Scientist: The target is the catalytic subunit of molybdopterin synthase from Pseudomonadota.

Target sequence: MLTRIEVQEEDFSVAKEYELLSANSDSGAVVTFSGLVRNTPDGQLKGLELEHYPGMTEKALNAIVKEASQRWPLQGVTVIHRVGYLPVNEQIVFVGVASGHRQQAFDAASFIMDYLKTQAPFWKKEYTQSGEQWVEAKTSDQQAADQWRNSDTSSQE

Starting antibody Fv: VH: QVQLQESGPGLVKPSETLSLTCTVSGGSISDHWRTWIRQPPGKGLEWIGYIFLFGYSDYNPSLKSRVTISVDTSKSQFSLKLSSVTAADTAVYYCATSKLLDSGPGIHMDVWGHGTTVTVSS VL: DIQMTQSPSSVSASVGDRVTITCRASQGINRALAWYQQKPGKAPKLLIYAASNLQSGVPSRFSGSGSGTDFTLTISSLQPEDFATYYCQQAGKLPFTFGQGTKVEIK

Modelled complex:
């Protein structure tokens, strides 16, 4: 299985990552997700500062991808997460999944993103017109991750 | 709300394996870092290691060759095994949990067990 | 490994005193620093995380500051229940390491 897991400051090309994921002739589906720096509703956001926990963050991402590959028959997974200062509209994170069938690709991509957002050690500081502050995890993100742990009485963790 | 309690033998012979269990009550910590820390008599705290999501773990390099942390989700427990113990392993052993920080960098132990004293002696 | 050095090793103080404890990391850890209080025979209790964030249920007389390598825990008006040993812990890089402790004693 193709596996690419990168935590980096540099930007990346979705097109190039897609080409790598779609290269396997056994893949019938590729699902991609791109997370971007979204402006706040009041339009005051300048950008995000993203930090990670070197060593631990990479291990957490690897564990999440490994679990996804055990739950679904995947041909490729790419996770790229940026760190450092990212202005509004910059790419933050890319998750790409290649599999034989579309539902496997959708489920695995959703699984990876839901766990990444709540369990991988990343921290965001917002820079706005009025100041800066660290961003707390959202309740909806935690609820999404919890669903994967509690999907049924015989489910995997 | 979440509470932790250590259990296990208080006396272990040299060269044997120390085995401790942390029992979790009052909530789930499956999405928390599950950590072991120890404190030798009259001394400071030493981080042993953690186990996290999907069973991945990391250990203090000073103990890595002798330590295993594991989870039994059916019993709401996680455990510590430390092999080939010596008198230097005599300490109070704590289990602890931490959430990922909501408002800044770092991983800190916010819920602690009561501690259990382990003596290594012949 | 990142070494954490606390100062002072002990302090004798009276109720109502302002007490300041410092912690220095041997390498930069940004704000990934926690402070714990430990009373004899008890587990440590988290006071401050991410250098300056007060843990829920901790009295506002406790405060933390610093970034990089130099950090401070301050007790603005010492209370009888604050006589304990205080530890800093870096949480920025594995292995996690603790300072050697600062004992706050009644004088």
């Amino acid at each position: 299985m193709l596996t690419r897991i990168e935590v980096q400051e540099e930007d990346f090309s979705v097109a190039k990552e897609y080409e790598l994921l779609s290269a396997n002739s056994d893949s019938g589906a590729v699902v991609t997700f791109s997370g971007l720096v979204r402006n706040t509703p009041d339009g005051q956001l300048k950008g995000l500062e993203l930090e990670h926990y070197p060593g631990m963050t990479e291990k957490a991402l690897n564990a999440i991808v490994k679990e996804a590959s055990q739950r679904w028959p995947l041909q490729g997974v790419t996770v790229i997460h940026r760190v450092g200062y990212l202005p509004v509209n910059e790419q933050i994170v890319f998750v790409g999944v290649a599999s034989g069938h579309r539902q496997q690709a959708f489920d695995a991509a959703s699984f990876i993103m839901d766990y990444l957002k709540t369990q991988a050690p990343f921290w965001k500081k917002e820079y706005t017109q009025s100041g800066e502050q660290w961003v707390e995890a959202k309740t909806s993100d935690q609820q999404a991750a919890d669903q994967w742990r509690n999907s049924d009485t015989s489910s995997q963790e | 709300q979440v509470q932790l309690q250590e259990s296990g033998p208080g006396l272990v012979k040299p060269s044997e394996t120390l085995s401790l269990t942390c029992t979790v009550s009052g909530g789930s910590i499956s999405d928390h870092w599950r950590t072991w820390i120890r404190q030798p008599p009259g001394k400071g705290l030493e981080w042993i290691g953690y186990i996290f999501l999907f069973g991945y773990s990391d250990y203090n390099p000073s103990l890595k060759s002798r330590v295993t942390i594991s989870v039994d989700t059916s019993k709401s427990q996680f455990s510590l095994k430390l092999s080939s113990v010596t008198a230097a392993d005599t300490a109070v052993y704590y289990c602890a949990t931490s959430k990922l920080l909501d408002s800044g960098p770092g991983i800190h132990m916010d819920v602690w067990g009561h501690g259990t004293t382990v003596t290594v002696s012949s | 490994d990142i070494q954490m050095t606390q100062s002072p090793s002990s302090v004798s103080a009276s109720v109502g005193d302002r007490v300041t404890i410092t912690c220095r990391a041997s390498q930069g850890i940004n704000r990934a620093l926690a402070w714990y209080q430990q009373k004899p025979g008890k587990a440590p209790k988290l006071l401050i995380y991410a250098a300056s964030n007060l843990q829920s249920g901790v009295p506002s007389r406790f405060s933390g500051s610093g970034s990089g390598t130099d950090f401070t825990l301050t007790i603005s008006s010492l209370q009888p229940e604050d006589f304990a040993t205080y530890y800093c812990q870096q949480a920025g890089k594995l292995p996690f390491t603790f300072g050697q402790g600062t004992k706050v004693e009644i004088k």

Colleague: All structures and binding outcomes here are computed predictions, not measurements.

Scientist: Numbering each chain sequentially, with H: and L: for the antibody's heavy and light chains and no prefix for the target, what does H:Y56M/H:G106Y/L:L94D do?

Colleague: It is predicted to be harmless, and the starting design remains the reference. In CDR-H2, H:Met56 covers the same helical patch as tyrosine: Lys59, Ala60 and Ala63. H:Tyr106 packs against Trp123, which glycine only grazed, while L:Asp94 trades packing on Met56 for a salt bridge to Lys59. Gains and losses may cancel.

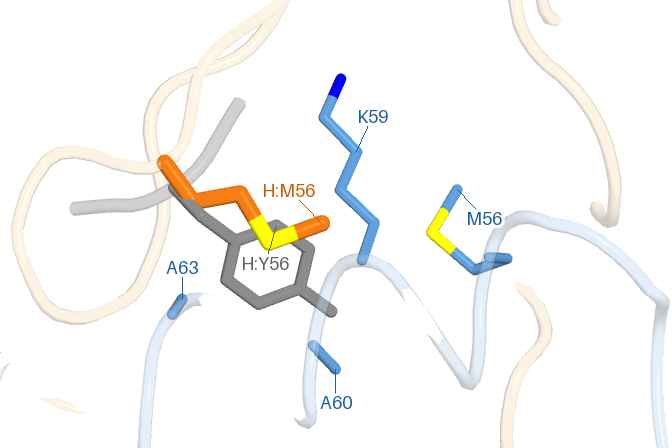
H:Y56M beside Met56, Lys59, Ala60 and Ala63, with the old side chain gray, the new one orange and target residues blue. These views use one predicted model apiece and draw its polar contacts as dashes; the text follows the consensus of the predictions, so the two can differ.

Scientist: What about H:Y56F/H:P105M/L:A91G?

Colleague: Predicted binding is about the same, so the reference stays. H:Phe56 keeps Lys59 and Ala63, and H:Met105 in CDR-H3 lies against Trp123 and Trp134 as proline did. The backbone hydrogen bond to Tyr53 passes from L:91 to H:Gly106, while CDR-H3 loses its backbone bonds to Trp123.

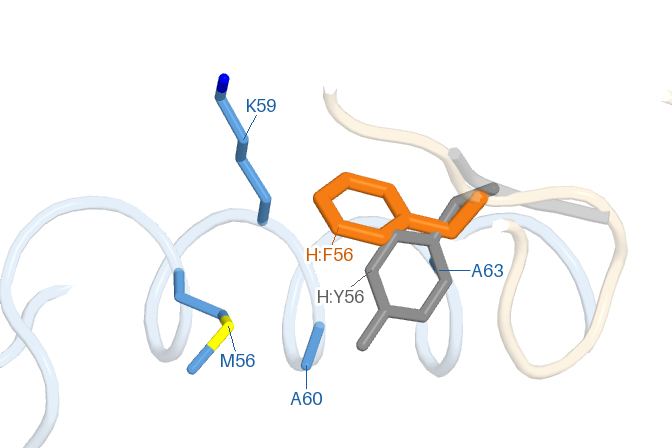
H:Y56F with Met56, Lys59, Ala60 and Ala63.

Scientist: And H:F54P/H:Y56K/H:G104V?

Colleague: That design is predicted to bind far worse and is dropped. It has no reliable pose, so any explanation is inference. Proline removes the ring that sat against Ile64, Glu67, Phe111 and Tyr115, lysine brings positive charge near Lys59, and valine may disturb the backbone bond from H:Gly104 to Trp123.

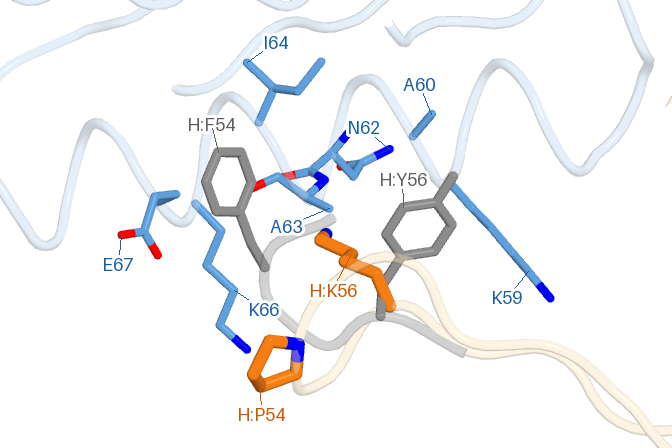
H:F54P/H:Y56K laid onto the earlier pose, near Lys59, Ala63, Ile64 and Glu67.

Scientist: How does H:S30V/H:Y50R fare?

Colleague: The pair is predicted to be harmless, without displacing the reference. In CDR-H1, H:Val30 packs against Arg149 where serine made a hydrogen bond. H:Arg50 only brushes Met56, on which tyrosine rested. Neither original contact appears essential.

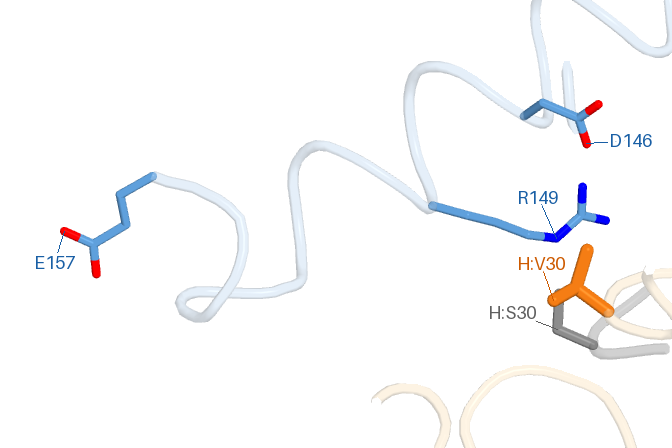
H:S30V with Asp146, Arg149 and Glu157.

Scientist: What does H:L100K do alone?

Colleague: It makes little predicted difference and is not kept. Leucine in CDR-H3 packed against Gln119 and Pro121. Lysine keeps Pro121, reaches Trp123 and hydrogen-bonds to the Phe122 backbone, apparently an even exchange.

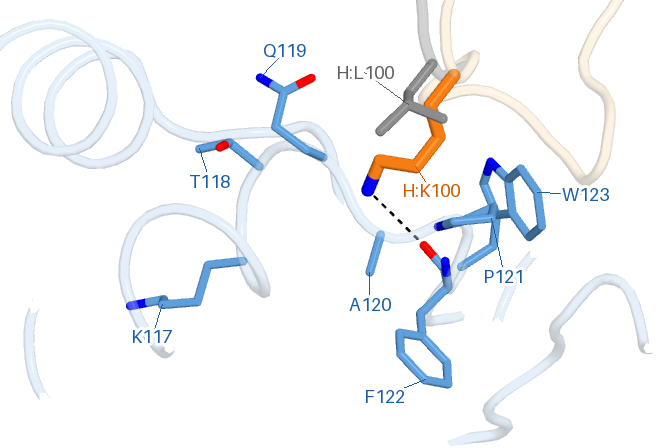
H:L100K with Gln119, Pro121, Phe122 and Trp123.

Scientist: And H:L53E?

Colleague: This design is predicted to bind better and becomes the reference. Leucine in CDR-H2 lay against Ile64, Tyr115 and Gln119. Glutamate still packs on Tyr115, but also hydrogen-bonds to it and forms a salt bridge with Arg149. Pairing with that positive charge probably outweighs the lost hydrophobic contact.

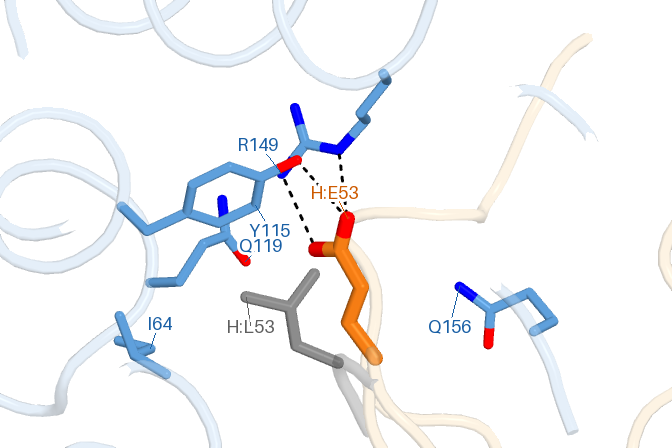
H:L53E with Ile64, Tyr115, Gln119 and Arg149.

Scientist: From there, what about H:D31V/H:F52D/H:E53V?

Colleague: The combination is predicted to be harmful, so we keep the reference. H:Val53 gives up the Arg149 salt bridge and Tyr115 hydrogen bond. H:Asp52 loses phenylalanine's packing on Gln119 and hardly reaches Ala63. H:Val31 removes a negative charge near Asp146 and packs against Thr118 and Gln142, which seems insufficient compensation.

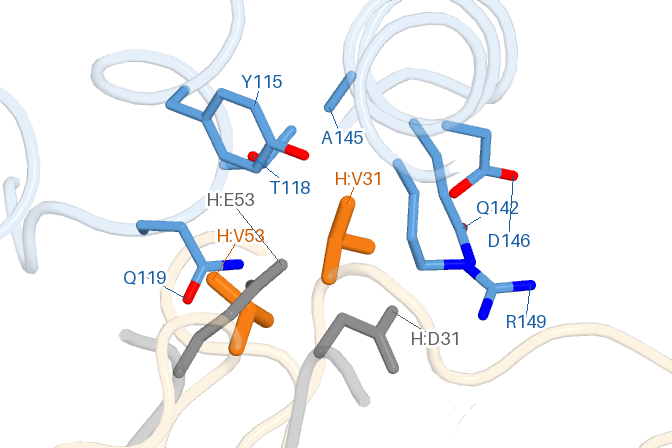
H:D31V/H:E53V with Tyr115, Thr118, Gln119, Gln142, Asp146 and Arg149.

Scientist: What happens with H:D31R/H:W33Y/H:G106I?

Colleague: It is predicted to bind worse and is set aside. H:Arg31 loses aspartate's hydrogen bond to Gln142 and finds no firm partner. H:Tyr33 keeps Met56 and bonds to the Gln119 backbone but leaves Pro121, while H:Ile106 makes no lasting contact. The pose also shifts and H:Pro105 leaves Trp134, so the cause is hard to isolate.

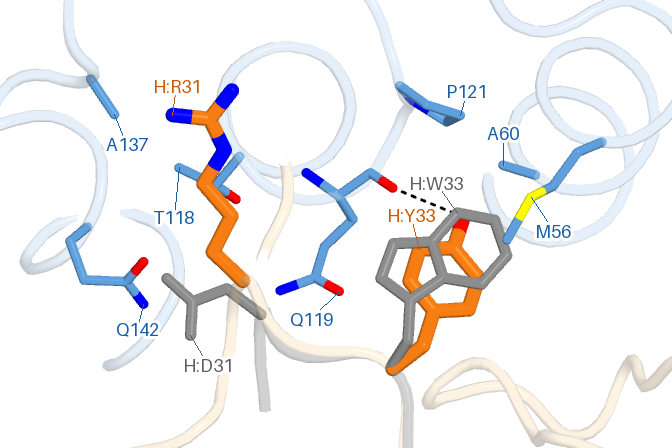
H:D31R/H:W33Y, with the old binder laid onto the new pose, near Met56, Gln119, Pro121 and Gln142.

Scientist: And H:F52L/L:N30R?

Colleague: These mutations are predicted to be harmful together, and the reference stands. H:Leu52 touches Ala60 instead of Gln119. In CDR-L1, L:Arg30 loses asparagine's hydrogen bond to Glu51 and forms no salt bridge in return. Opposite charges need suitable geometry to pair, though the lost ring could also be responsible.

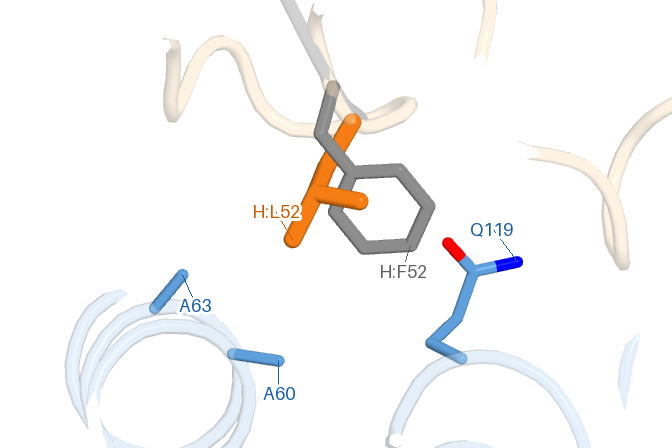
H:F52L with Ala60, Ala63 and Gln119.

Scientist: What is the outcome for H:Y56L/H:P105D/L:F96G?

Colleague: It is predicted to bind far worse, with no dependable pose, and is discarded. Aspartate puts a charge where H:Pro105 met Trp123 and Trp134, and glycine removes the CDR-L3 ring that covered Tyr53 and Met56. Those seem likelier causes than H:Leu56, since earlier designs tolerate methionine or phenylalanine there.

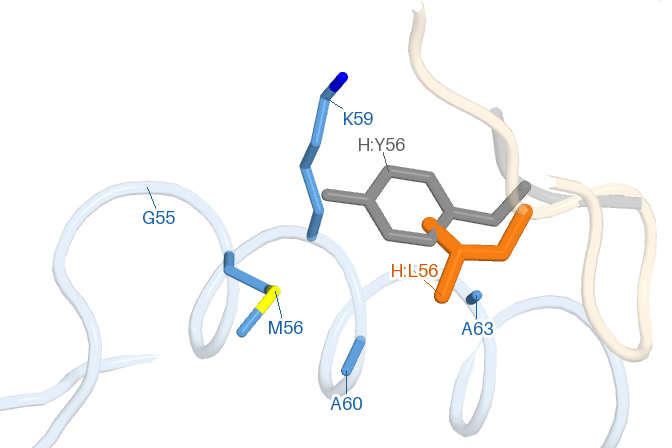
H:Y56L with Met56, Lys59, Ala60 and Ala63.

Scientist: How about H:Y56A/L:A32R?

Colleague: This one is predicted to bind far better and takes over as the reference. Alanine at L:32 had no stable contact, whereas arginine forms a salt bridge with Glu51, hydrogen-bonds to the His52 backbone and packs on Tyr53. H:Ala56 retains only Lys59, and H:Ser30 gains bonds to Gln119, Gln142 and Asp146. The arginine looks important, but neither mutation is tested alone.

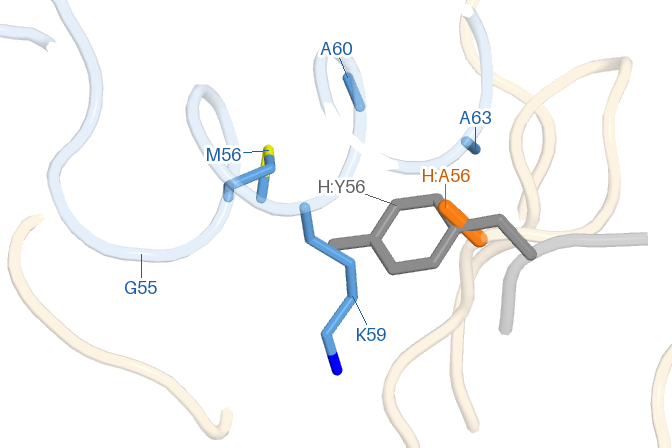
H:Y56A with Met56, Lys59, Ala60 and Ala63.

Scientist: What does H:S57W/H:L100S do to that?

Colleague: The design is predicted to bind worse, so neither mutation stays. H:57 bonds to Lys59 through its backbone, and tryptophan adds no contact. H:Ser100 loses leucine's packing on Gln119 and backbone bond to Trp123. Since lysine was tolerated earlier, this position may need a side chain with some reach.

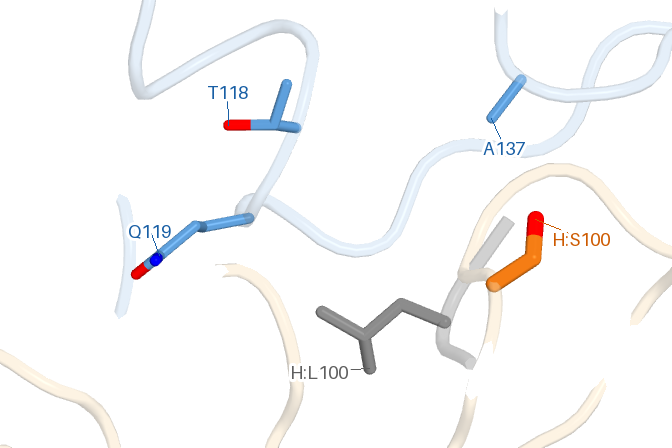
H:L100S with Thr118, Gln119 and Ala137.

Scientist: And H:W33L by itself?

Colleague: It is predicted to be helpful, giving a new reference. In the previous reference, this CDR-H1 tryptophan no longer holds a steady target contact. Leucine packs against Met56, as H:Ile107 now does too, and H:Gly104 regains its backbone bond to Trp123. The smaller side chain may let neighboring loops settle against the target.

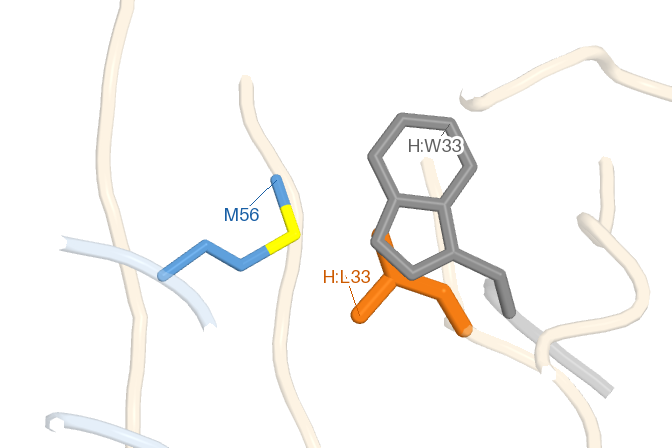
H:W33L with Met56.

Scientist: What about H:D31N/H:L101R/L:A91S?

Colleague: That design is predicted to bind better and becomes the reference. H:Leu101 packed on Thr118 and Ala137. Arginine hydrogen-bonds to the backbones of Leu116, Lys117 and Ala120, packs against Lys117, Thr118 and Phe122, and pairs its own backbone with Ala137. Its positive charge plausibly suits the carbonyls exposed where that helix ends. H:Asn31 and L:Ser91 keep their predecessors' contacts with Gln142 and Tyr53. H:Lys99 also gains a salt bridge to Glu136, though H:Leu33 leaves Met56. The credit belongs to the set.

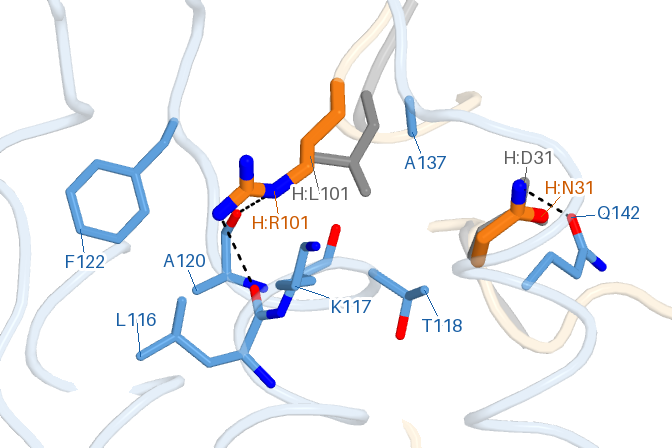
H:L101R/H:D31N with Leu116, Lys117, Thr118, Ala120, Phe122, Ala137 and Gln142.

Scientist: And L:N30D?

Colleague: It is predicted to be harmless, and the reference is unchanged. Asparagine now only skims Glu51, and aspartate makes no steady contact, so there seems little to lose.

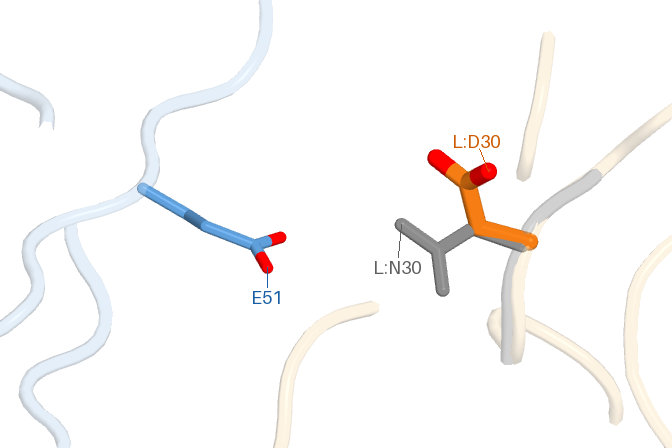
L:N30D with Glu51.

Scientist: Which design is best overall?

Colleague: The one carrying H:D31N/H:W33L/H:L53E/H:Y56A/H:L101R/L:A32R/L:A91S. It is predicted to bind far better than the start, with a confidently modeled interface.

Final sequence: VH: QVQLQESGPGLVKPSETLSLTCTVSGGSISNHLRTWIRQPPGKGLEWIGYIFEFGASDYNPSLKSRVTISVDTSKSQFSLKLSSVTAADTAVYYCATSKLRDSGPGIHMDVWGHGTTVTVSS VL: DIQMTQSPSSVSASVGDRVTITCRASQGINRRLAWYQQKPGKAPKLLIYAASNLQSGVPSRFSGSGSGTDFTLTISSLQPEDFATYYCQQSGKLPFTFGQGTKVEIK

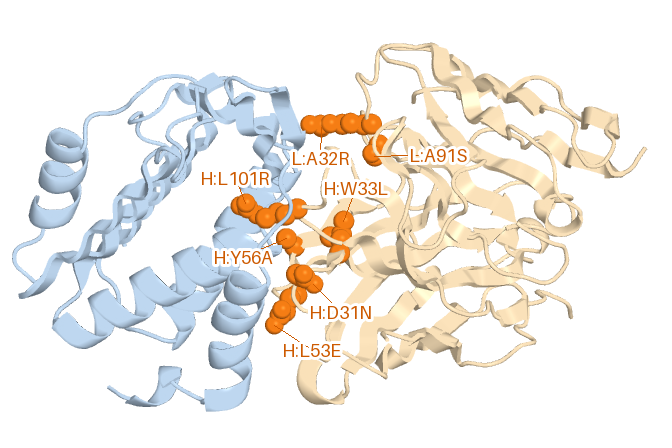
The final complex, with the target pale blue, the binder pale orange and side chains that differ from the start as orange spheres.

Scientist: So what does this target want from a binder?

Colleague: The predictions favor a hydrophobic center with well-placed charges around it. The center uses aromatic rings at H:52 against Met56, Ala60 and Pro121, at H:54 against Ile64, Phe111 and Tyr115, and at L:96 against Tyr53 and Met56. It also uses a nonpolar H:105 against Trp123 and Trp134, and backbone bonds to Tyr53 and Trp123.

Around it, they favor glutamate at H:53 for Arg149, arginine at L:32 for Glu51, and arginine at H:101 for the backbone near Lys117, though both arginines arrive with other mutations. Leucine is preferred over tryptophan at H:33, and alanine suffices at H:56.

They argue against removing the central rings, putting an acid between the target's tryptophans, shortening H:100 to serine or adding charges that cannot reach a partner. Those cautions come from combined mutations, so each is less certain individually.